# A minibinder against a Caulobacter lasso peptide biosynthesis B2 protein

The target was a lasso peptide biosynthesis B2 protein, or possibly one domain of it, from an unclassified Caulobacter.

Target sequence: MGLVLSDHVHAVAIDADVVFLDVHADVYYCLVGAGEVMAFSSDGSLIMNDPRAADALIEAGLLTVGDPRRTLALPPRATRGLVSRGVGVTPARVARAWRANLRAAAAVEALSFAQLIDLVSQDAPSLNAMTAERIGASALEREAARFARQAAWLPRDGVCLMRSLQQLFYLRAYGFRPNWVFGVRTWPFQAHCWLQAGTTVLDDTVEHVSAYAPILAI

Starting binder, 88 residues: VKRFYRDGDIPSDRFVFIYFLRYDGELNILIVTVEFDDDSVDVDAEYDGEDSEPEIEVDIEDDDDTRTVTIRVFVGDNVLELVFIIRR

Predicted complex (target, then binder):
């Protein structure tokens, strides 16, 4: 048994730093210059070169002693934006977009971050999800564009969490399962989230999301 | 419970920065906690080195629709600068 990330803790290395996200505490930790004291092994375990650093991270709840576990895979880095024009918006689609907006607003108001992640994770991809996504990629992008055309008619705010969740619920109502991606950057620290299908960003630009290192995807 | 993830927005109310500083072969740990509450920001710094105490400077600048919070922590000859940009 060795050192591993605690349950519900995700991490990404950015330059010399490591950022942790504790989903349960809804807290971001930035380990400045972490490359001096730690390294990640390919099996998901961690190597610490100083016992005081290890003890501090265990005491913070970021690391624990255990066996490496599978974590949710991150999608490939984004390379394309959405190019579809989103033709074919129907009254049924308008109704579903409004329902998705209402559902997202209710969820954000009522649920903790951990509960939101659990809610979305309940429909995680099955064994055949990669094959299904490949077959439906054009259809997914067209439907995402239809939602985007409706955005001016919907009660939305500019918060990336609410914006991405609204479109996620809409797309799931049509059977599509894009990734909900959370990314971070340092100096200054910022967090952002977006929807991605394969290498295509659905609700943002490639230029914008490329400034962030993905830390969690579901 | 509210969570905000927007461009230039702070995604949560509490951030912890951990610094490992070497002094004379020993590893010292500086922990800076930043917590936002409505119109205020609370900053705490804990350092386990025996010969320095952290000093904190906070500068807040408001613009039309943003607030920039600059936090400087001084420990010996080291200076840490943290910048947060908050949409109001």

All structures and binding outcomes described here were predicted by computation, and none was measured.

The binder lay with its second strand along an exposed strand of the target, its Val16 and Ile18 forming backbone hydrogen bonds to target Tyr28, Cys30 and Val32. At one end, binder Phe15 rested on target Tyr28 and Phe189. At the other, binder Phe20 met target Leu31, Val37 and Ala53, while binder Arg22 and Asp48 formed salt bridges with target Asp50 and Arg52, respectively.

Each mutant was made from the best design so far, called the reference, and compared with it.

## p.Asp7Gly

Asp7, in a binder loop, only grazed target Tyr212. With glycine in its place, recognition of the target was predicted to continue essentially unaltered, and the starting design remained the reference. Gly7 made no lasting contact, and binder Phe15 left target Tyr28. The acidic side chain had apparently contributed little.

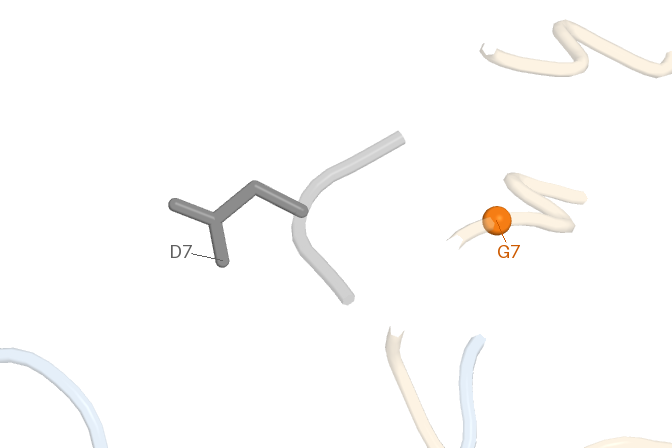
The p.Asp7Gly site, old binder overlaid on the new pose, with the old side chain gray, the new residue orange and no target residue (blue in these close-ups) near enough to draw. Here and below, any dashes link polar atoms that lie close in one sampled model; only those that persist from model to model count as bonds in the text.

## p.Ile18Phe

Ile18, in the binder's second strand, touched target Leu31 and bonded through its backbone to target Cys30 and Val32. Phenylalanine improved the predicted affinity, and this mutant became the reference. The ring added target Tyr29 and Leu57 to the existing contacts. It probably filled a hydrophobic recess between strand and helix that isoleucine was too short to span.

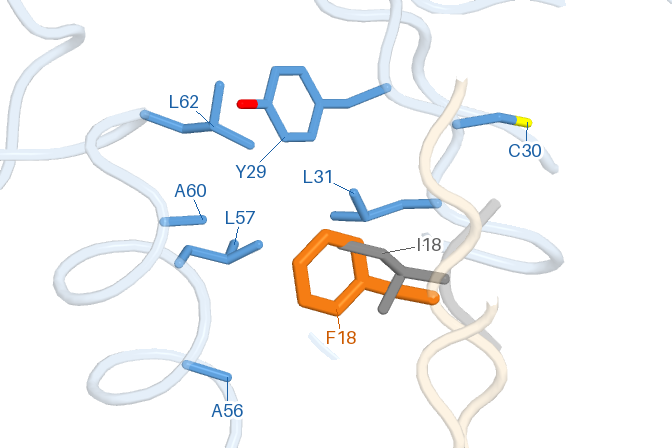
The p.Ile18Phe change among target Tyr29, Leu31, Ala56, Leu57 and Leu62.

## p.Pro11Thr/p.Asn28Arg

Pro11, in the binder loop, brushed target Asp26, Phe113 and Leu161, and Asn28, in the third strand, brushed target Arg52. The double mutant's affinity was estimated to exceed that of the reference, so both changes were kept. Thr11 and its neighbor Ser12 now hydrogen-bonded to target Asp26, although binder Ile10 left target His192. Arg28 placed a like charge beside target Arg52, which makes the new hydrogen bonds the more plausible benefit, but neither change was tested alone.

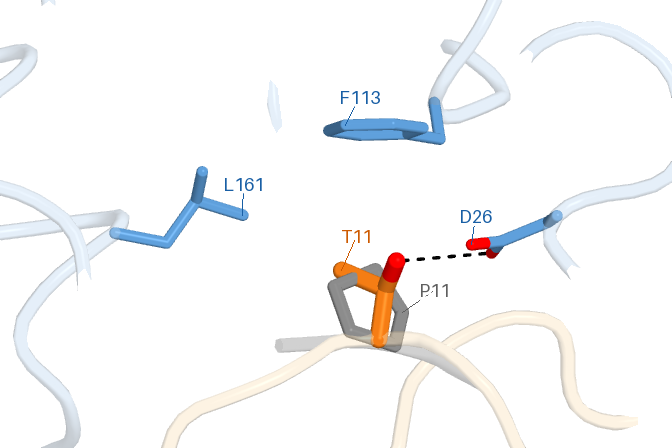
The p.Pro11Thr change beside target Asp26, Phe113 and Leu161.

## p.Phe17Tyr/p.Val83Ala

Phe17, in the second strand, lay against target Cys30, and Val83, in the seventh, against target Pro188. Recognition was expected to stay much the same with both replaced, and neither change was retained. Tyr17 preserved the ring's contact, while Ala83 bonded to target Phe189 through the backbone. This may have been an even exchange of packing for hydrogen bonding.

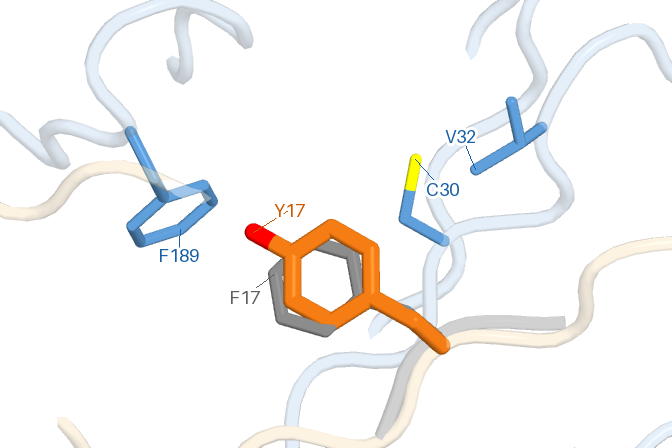
The p.Phe17Tyr change with target Cys30, Val32 and Phe189.

## p.Phe84Met

Phe84, in the seventh strand, had no persistent target contact. Methionine left the predicted affinity about as it was, and the reference stood. Met84 reached target Phe189, and binder Ile85 gained a backbone bond to that residue and contact with target Gln190. Why these additions brought no benefit was unclear.

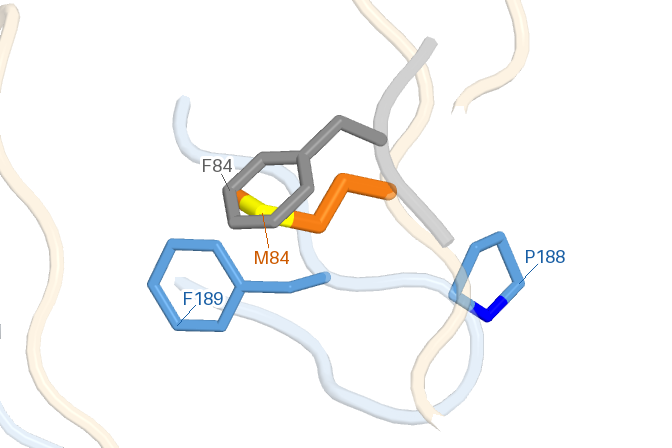
The p.Phe84Met change near target Pro188 and Phe189.

## p.Ile85Glu

Ile85, in the same strand, rested on target Pro188. The glutamate mutant's affinity was estimated to be lower than that of the reference, and it was discarded. Glu85 held no stable contact, binder Ser12 lost a hydrogen bond to target Asp26, and binder Phe15 left target Tyr28. A carboxylate, costly to strip of water, was probably a poor partner for the nonpolar proline ring.

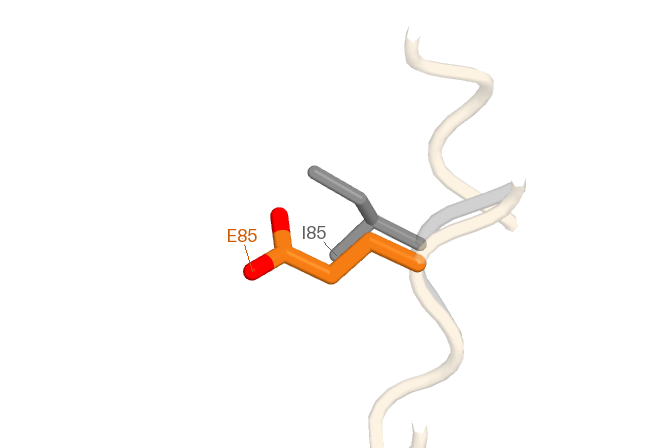
The p.Ile85Glu site, old binder overlaid on the new pose, with no target residue near enough to draw.

## p.Gly8Glu/p.Leu27Ile/p.Ile85Glu

Gly8, in the loop, had no regular partner, and Ile85 lay on target Pro188. Leu27, in the third strand, touched target Val37 and Asp50 and made a backbone hydrogen bond to target Arg52. With all three changed, recognition was predicted to deteriorate, and the mutant was set aside. Glu8 skimmed target Val159, Ile27 lost target Val37, and Glu85 again found no partner. Binder Arg22 switched from target Asp50 to Glu36. Since p.Ile85Glu had been unfavorable alone, the other changes could not be judged.

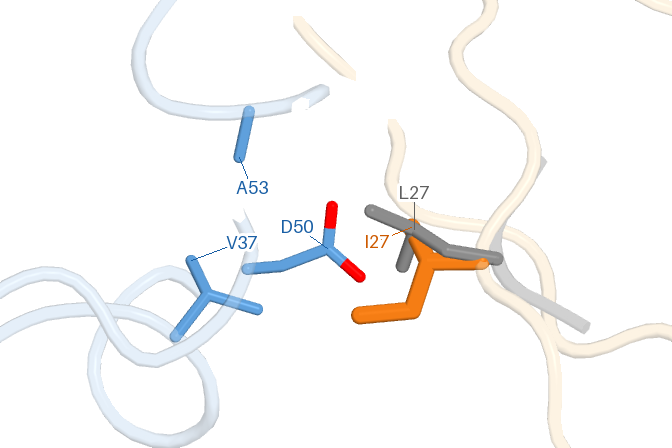
The p.Leu27Ile change facing target Val37, Asp50 and Ala53.

## p.Arg14Asn/p.Leu27Ile

Arg14, in the second strand, lay on target Val27, while Leu27 met target Val37, Asp50 and Arg52. The pair of changes weakened the predicted affinity and was not adopted. Asn14 kept its contact, but Ile27 retained only the backbone bond to target Arg52. Binder Thr11 and Ser12 also lost hydrogen bonds to target Asp26. Either the altered branching at position 27 or the loosened loop could have been responsible.

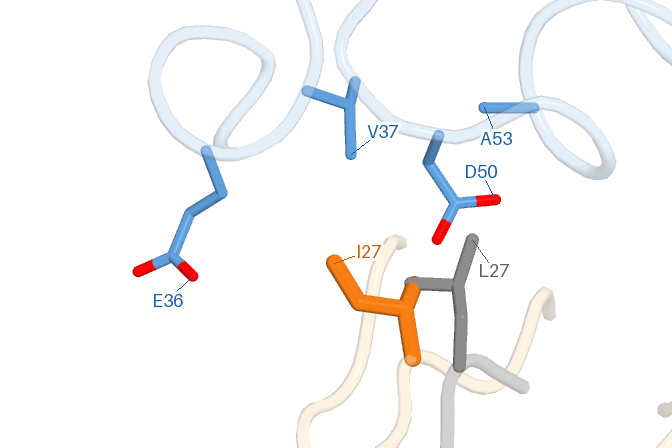
The p.Leu27Ile change with target Glu36, Val37, Asp50 and Ala53.

## p.Arg3Gly

Arg3, in the binder's first strand, made no sustained contact with the target. The glycine mutant's estimated affinity was close to that of the reference, which was retained. Gly3 formed a backbone hydrogen bond with target Phe189, an interaction that requires no side chain.

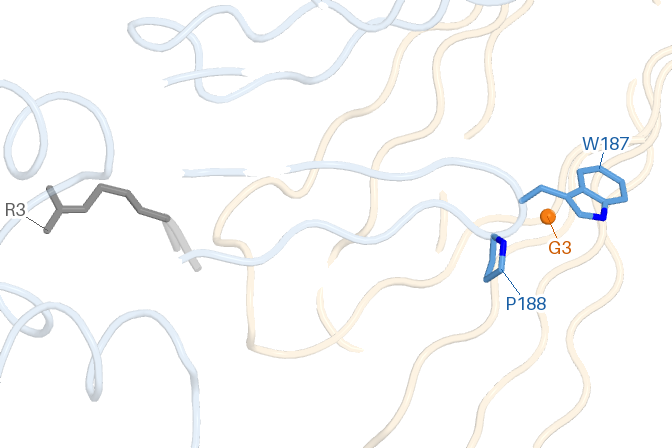
The p.Arg3Gly site near target Trp187 and Pro188, old binder overlaid on the new pose.

## p.Arg3Gln

The same unengaged arginine was replaced by glutamine. Recognition was predicted to be largely unaffected, and the change was not kept. Gln3 made the backbone bond to target Phe189 and also leaned on target Pro188, a contact that seemed to add little.

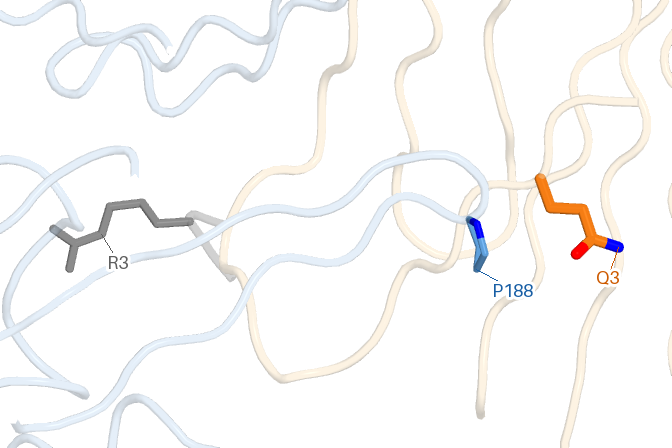
The p.Arg3Gln change beside target Pro188, old binder overlaid on the new pose.

## p.Gly8Glu/p.Phe15Tyr/p.Leu27Ile

Gly8 had no stable contact, Phe15 lay on target Tyr28 and Phe189, and Leu27 met target Val37, Asp50 and Arg52. Together the changes lowered the predicted affinity, leaving the reference in place. Tyr15 kept both aromatic partners and Glu8 grazed target Val159, but Ile27 again lost target Val37. Hydrogen bonds from binder Thr11 and Ser12 to target Asp26 disappeared, as did the bridge from binder Arg22 to target Asp50. Suspicion fell on the recurring p.Leu27Ile, although it was never isolated.

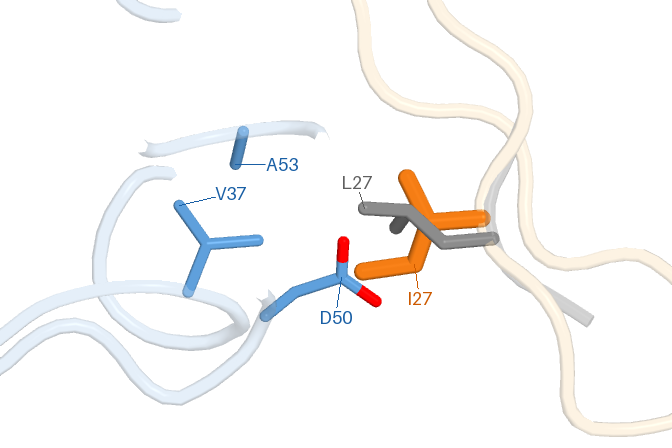
The p.Leu27Ile change of this triple mutant, with target Val37, Asp50 and Ala53.

## p.Arg3Asp

Aspartate reversed the charge of Arg3, which lacked a steady target partner. This mutant's affinity was estimated to be near that of the reference, and it was not pursued. Asp3 only skirted target Pro188 and Phe189, while binder Ser12 lost a hydrogen bond and Arg22 its salt bridge. Position 3 appeared indifferent to both size and charge.

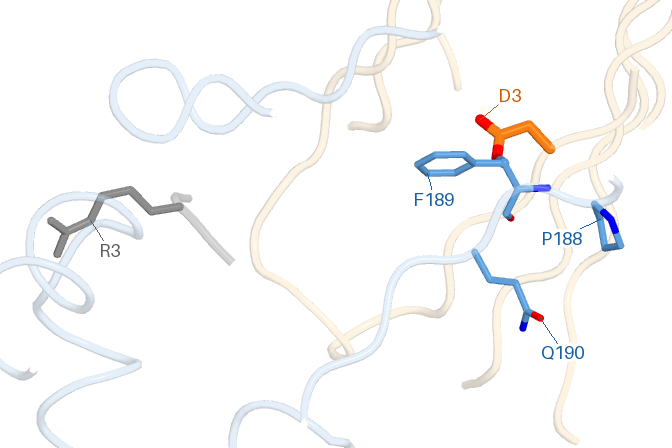
The p.Arg3Asp change near target Pro188, Phe189 and Gln190, old binder overlaid on the new pose.

## p.Gly8Glu/p.Phe20Pro/p.Arg88Leu

Neither Gly8 nor the terminal Arg88 engaged the target consistently, whereas Phe20 touched target Leu31, Val37 and Ala53. Recognition was predicted to improve with the three changes, and the mutant became the reference. Pro20 kept target Leu31 and Val37, Glu8 brushed target Gly158, and Leu88 remained unengaged. Binder Phe18 gained target Ala56 and Leu62, and binder Arg28 settled against target Arg52, though Arg22 lost its bridge to target Asp50. The compact proline may have let Phe18 sit deeper, but the benefit could not be assigned to one change.

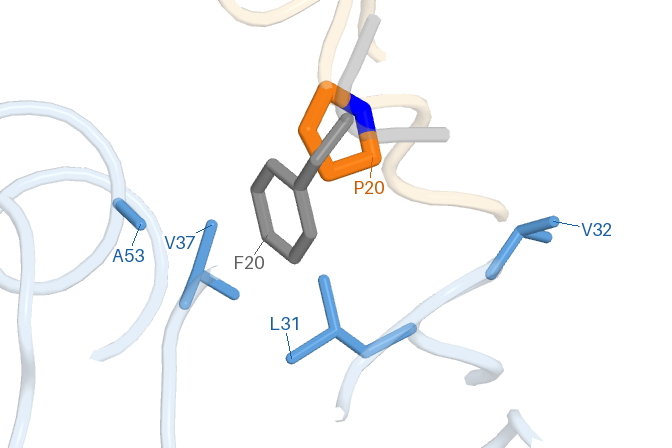
The p.Phe20Pro change with target Leu31, Val32, Val37 and Ala53.

## p.Lys2His

Lys2, in the first strand, lay along target Trp187. Histidine made no clear difference to the predicted affinity and was not retained. His2 touched target Val32 as well as Trp187, suggesting that its ring and lysine's hydrocarbon stem covered this surface about equally well.

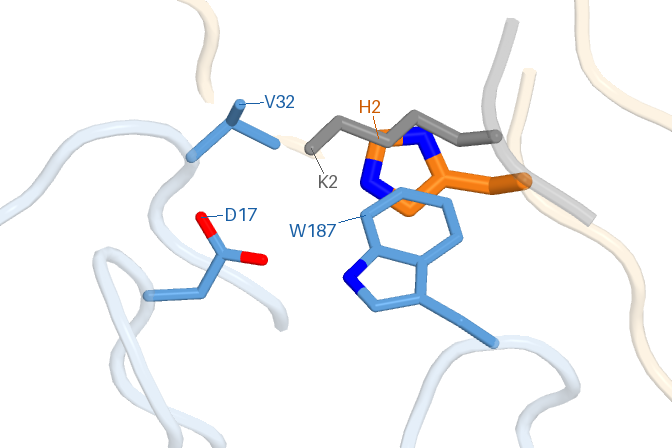
The p.Lys2His change near target Asp17, Val32 and Trp187.

## p.Tyr19Leu

Tyr19, in the second strand, rested on target Val32. The leucine mutant's affinity was estimated to be similar to that of the reference, which stayed in place. Leu19 maintained the contact, while binder Ser12 gained a backbone bond to target Asp26 and binder Leu27 touched target Val37. An aliphatic side chain seemed an adequate partner for valine.

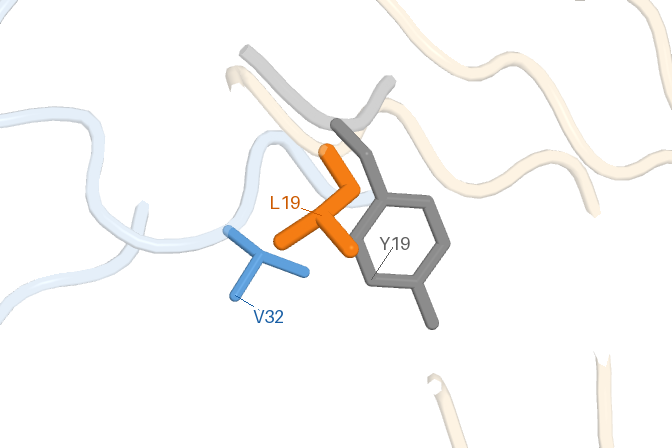
The p.Tyr19Leu change against target Val32.

## p.Ser12Tyr

Ser12, in the loop, hydrogen-bonded to the backbone of target Asp26 and nestled against that residue and target Tyr28. With tyrosine there, recognition was expected to worsen, and the change was dropped. Tyr12 touched target Tyr28 and Ala191 but abandoned Asp26. Binder Asp9 lost its hold on target Cys160, and binder Ile10 traded target Ala191 for Leu161. The bulky ring probably displaced the loop from a site suited to a small hydroxyl side chain.

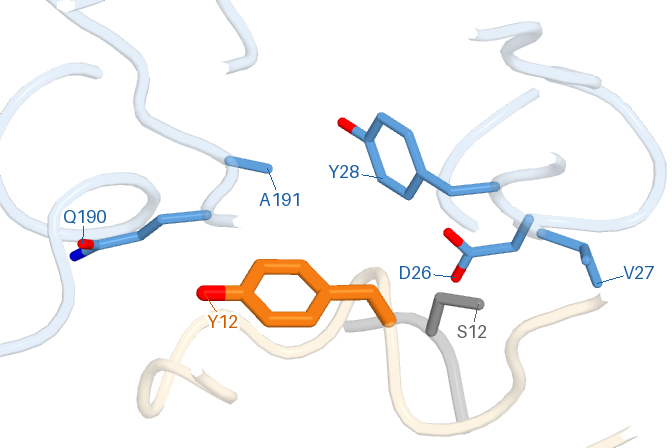
The p.Ser12Tyr change among target Asp26, Tyr28, Gln190 and Ala191.

## p.Thr11Pro/p.Val16Ile/p.Arg28Asn

This mutant combined two reversions with a change in the second strand. Thr11 had hydrogen-bonded to target Asp26, Val16 had touched target Tyr29 while pairing with target Tyr28 and Cys30, and Arg28 had lain against target Arg52. The predicted affinity fell, and the reference was kept. Ile16 added target Val27, and Asn28 replaced a like-charge encounter with a hydrogen bond to target Arg52. Pro11, however, could not donate a hydrogen bond, and binder Ser12 no longer packed against target Asp26. This again pointed to the loop's importance, without isolating it.

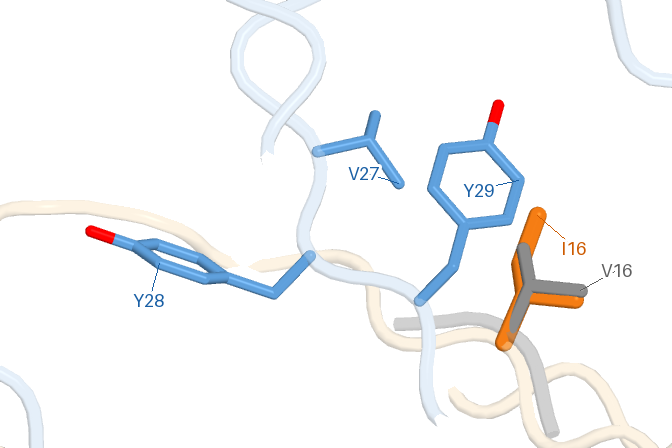
The p.Val16Ile change beside target Val27, Tyr28 and Tyr29.

## p.Tyr19Phe

Phenylalanine removed only the hydroxyl of Tyr19, the residue lying on target Val32. The mutant's affinity was estimated to be higher than that of the reference, which it replaced. Phe19 kept the contact, binder Lys2 also reached target Val32, and binder Asp48 gained a backbone hydrogen bond to target Arg52. Given that leucine had been neutral, this site may favor a broad ring without a polar tip, though the contacts did not settle the matter.

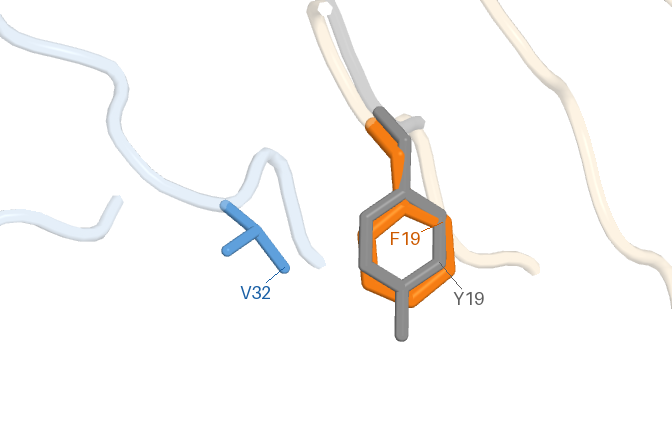
The p.Tyr19Phe change against target Val32.

## What the target asks of a binder

The best design carried p.Gly8Glu/p.Pro11Thr/p.Ile18Phe/p.Tyr19Phe/p.Phe20Pro/p.Asn28Arg/p.Arg88Leu. It was predicted to bind far better than the starting design, with a confidently modelled interface.

Final sequence: VKRFYRDEDITSDRFVFFFPLRYDGELRILIVTVEFDDDSVDVDAEYDGEDSEPEIEVDIEDDDDTRTVTIRVFVGDNVLELVFIIRL

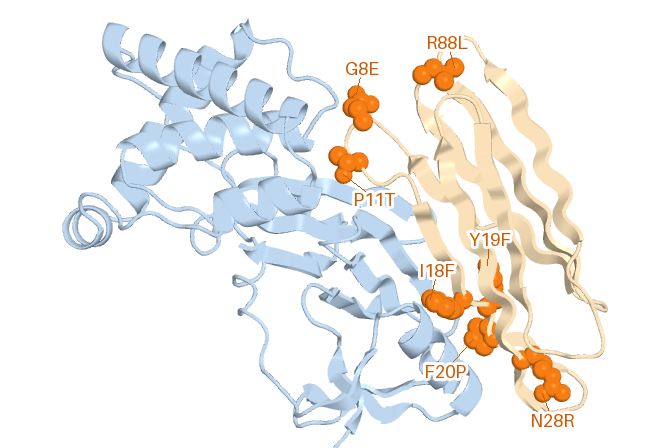
The final complex, with the target pale blue, the binder pale orange and side chains that differ from the start as orange spheres.

The predictions favored a binder strand paired through positions 16 and 18 with target Tyr28, Cys30 and Val32. Position 18 did best with a large hydrophobic ring reaching target Tyr29, Leu31, Ala56, Leu57 and Leu62, and position 19 with phenylalanine over target Val32. Proline at position 20 was compatible with the improved fit, although it was tested only alongside other changes.

The preceding loop appeared to need small hydroxyl side chains at positions 11 and 12 to engage target Asp26, with binder Asp9 holding target Cys160. At the far end, binder Asp48 supplied a countercharge for target Arg52. The binder's first strand finished against target Trp187 to Gln190, where backbone pairing seemed to matter more than the side chain at position 3.

The predictions argued against a bulky residue at position 12, glutamate at position 85 and, less certainly, isoleucine in place of Leu27. Additional contacts at the margins were not in themselves enough to raise the predicted affinity.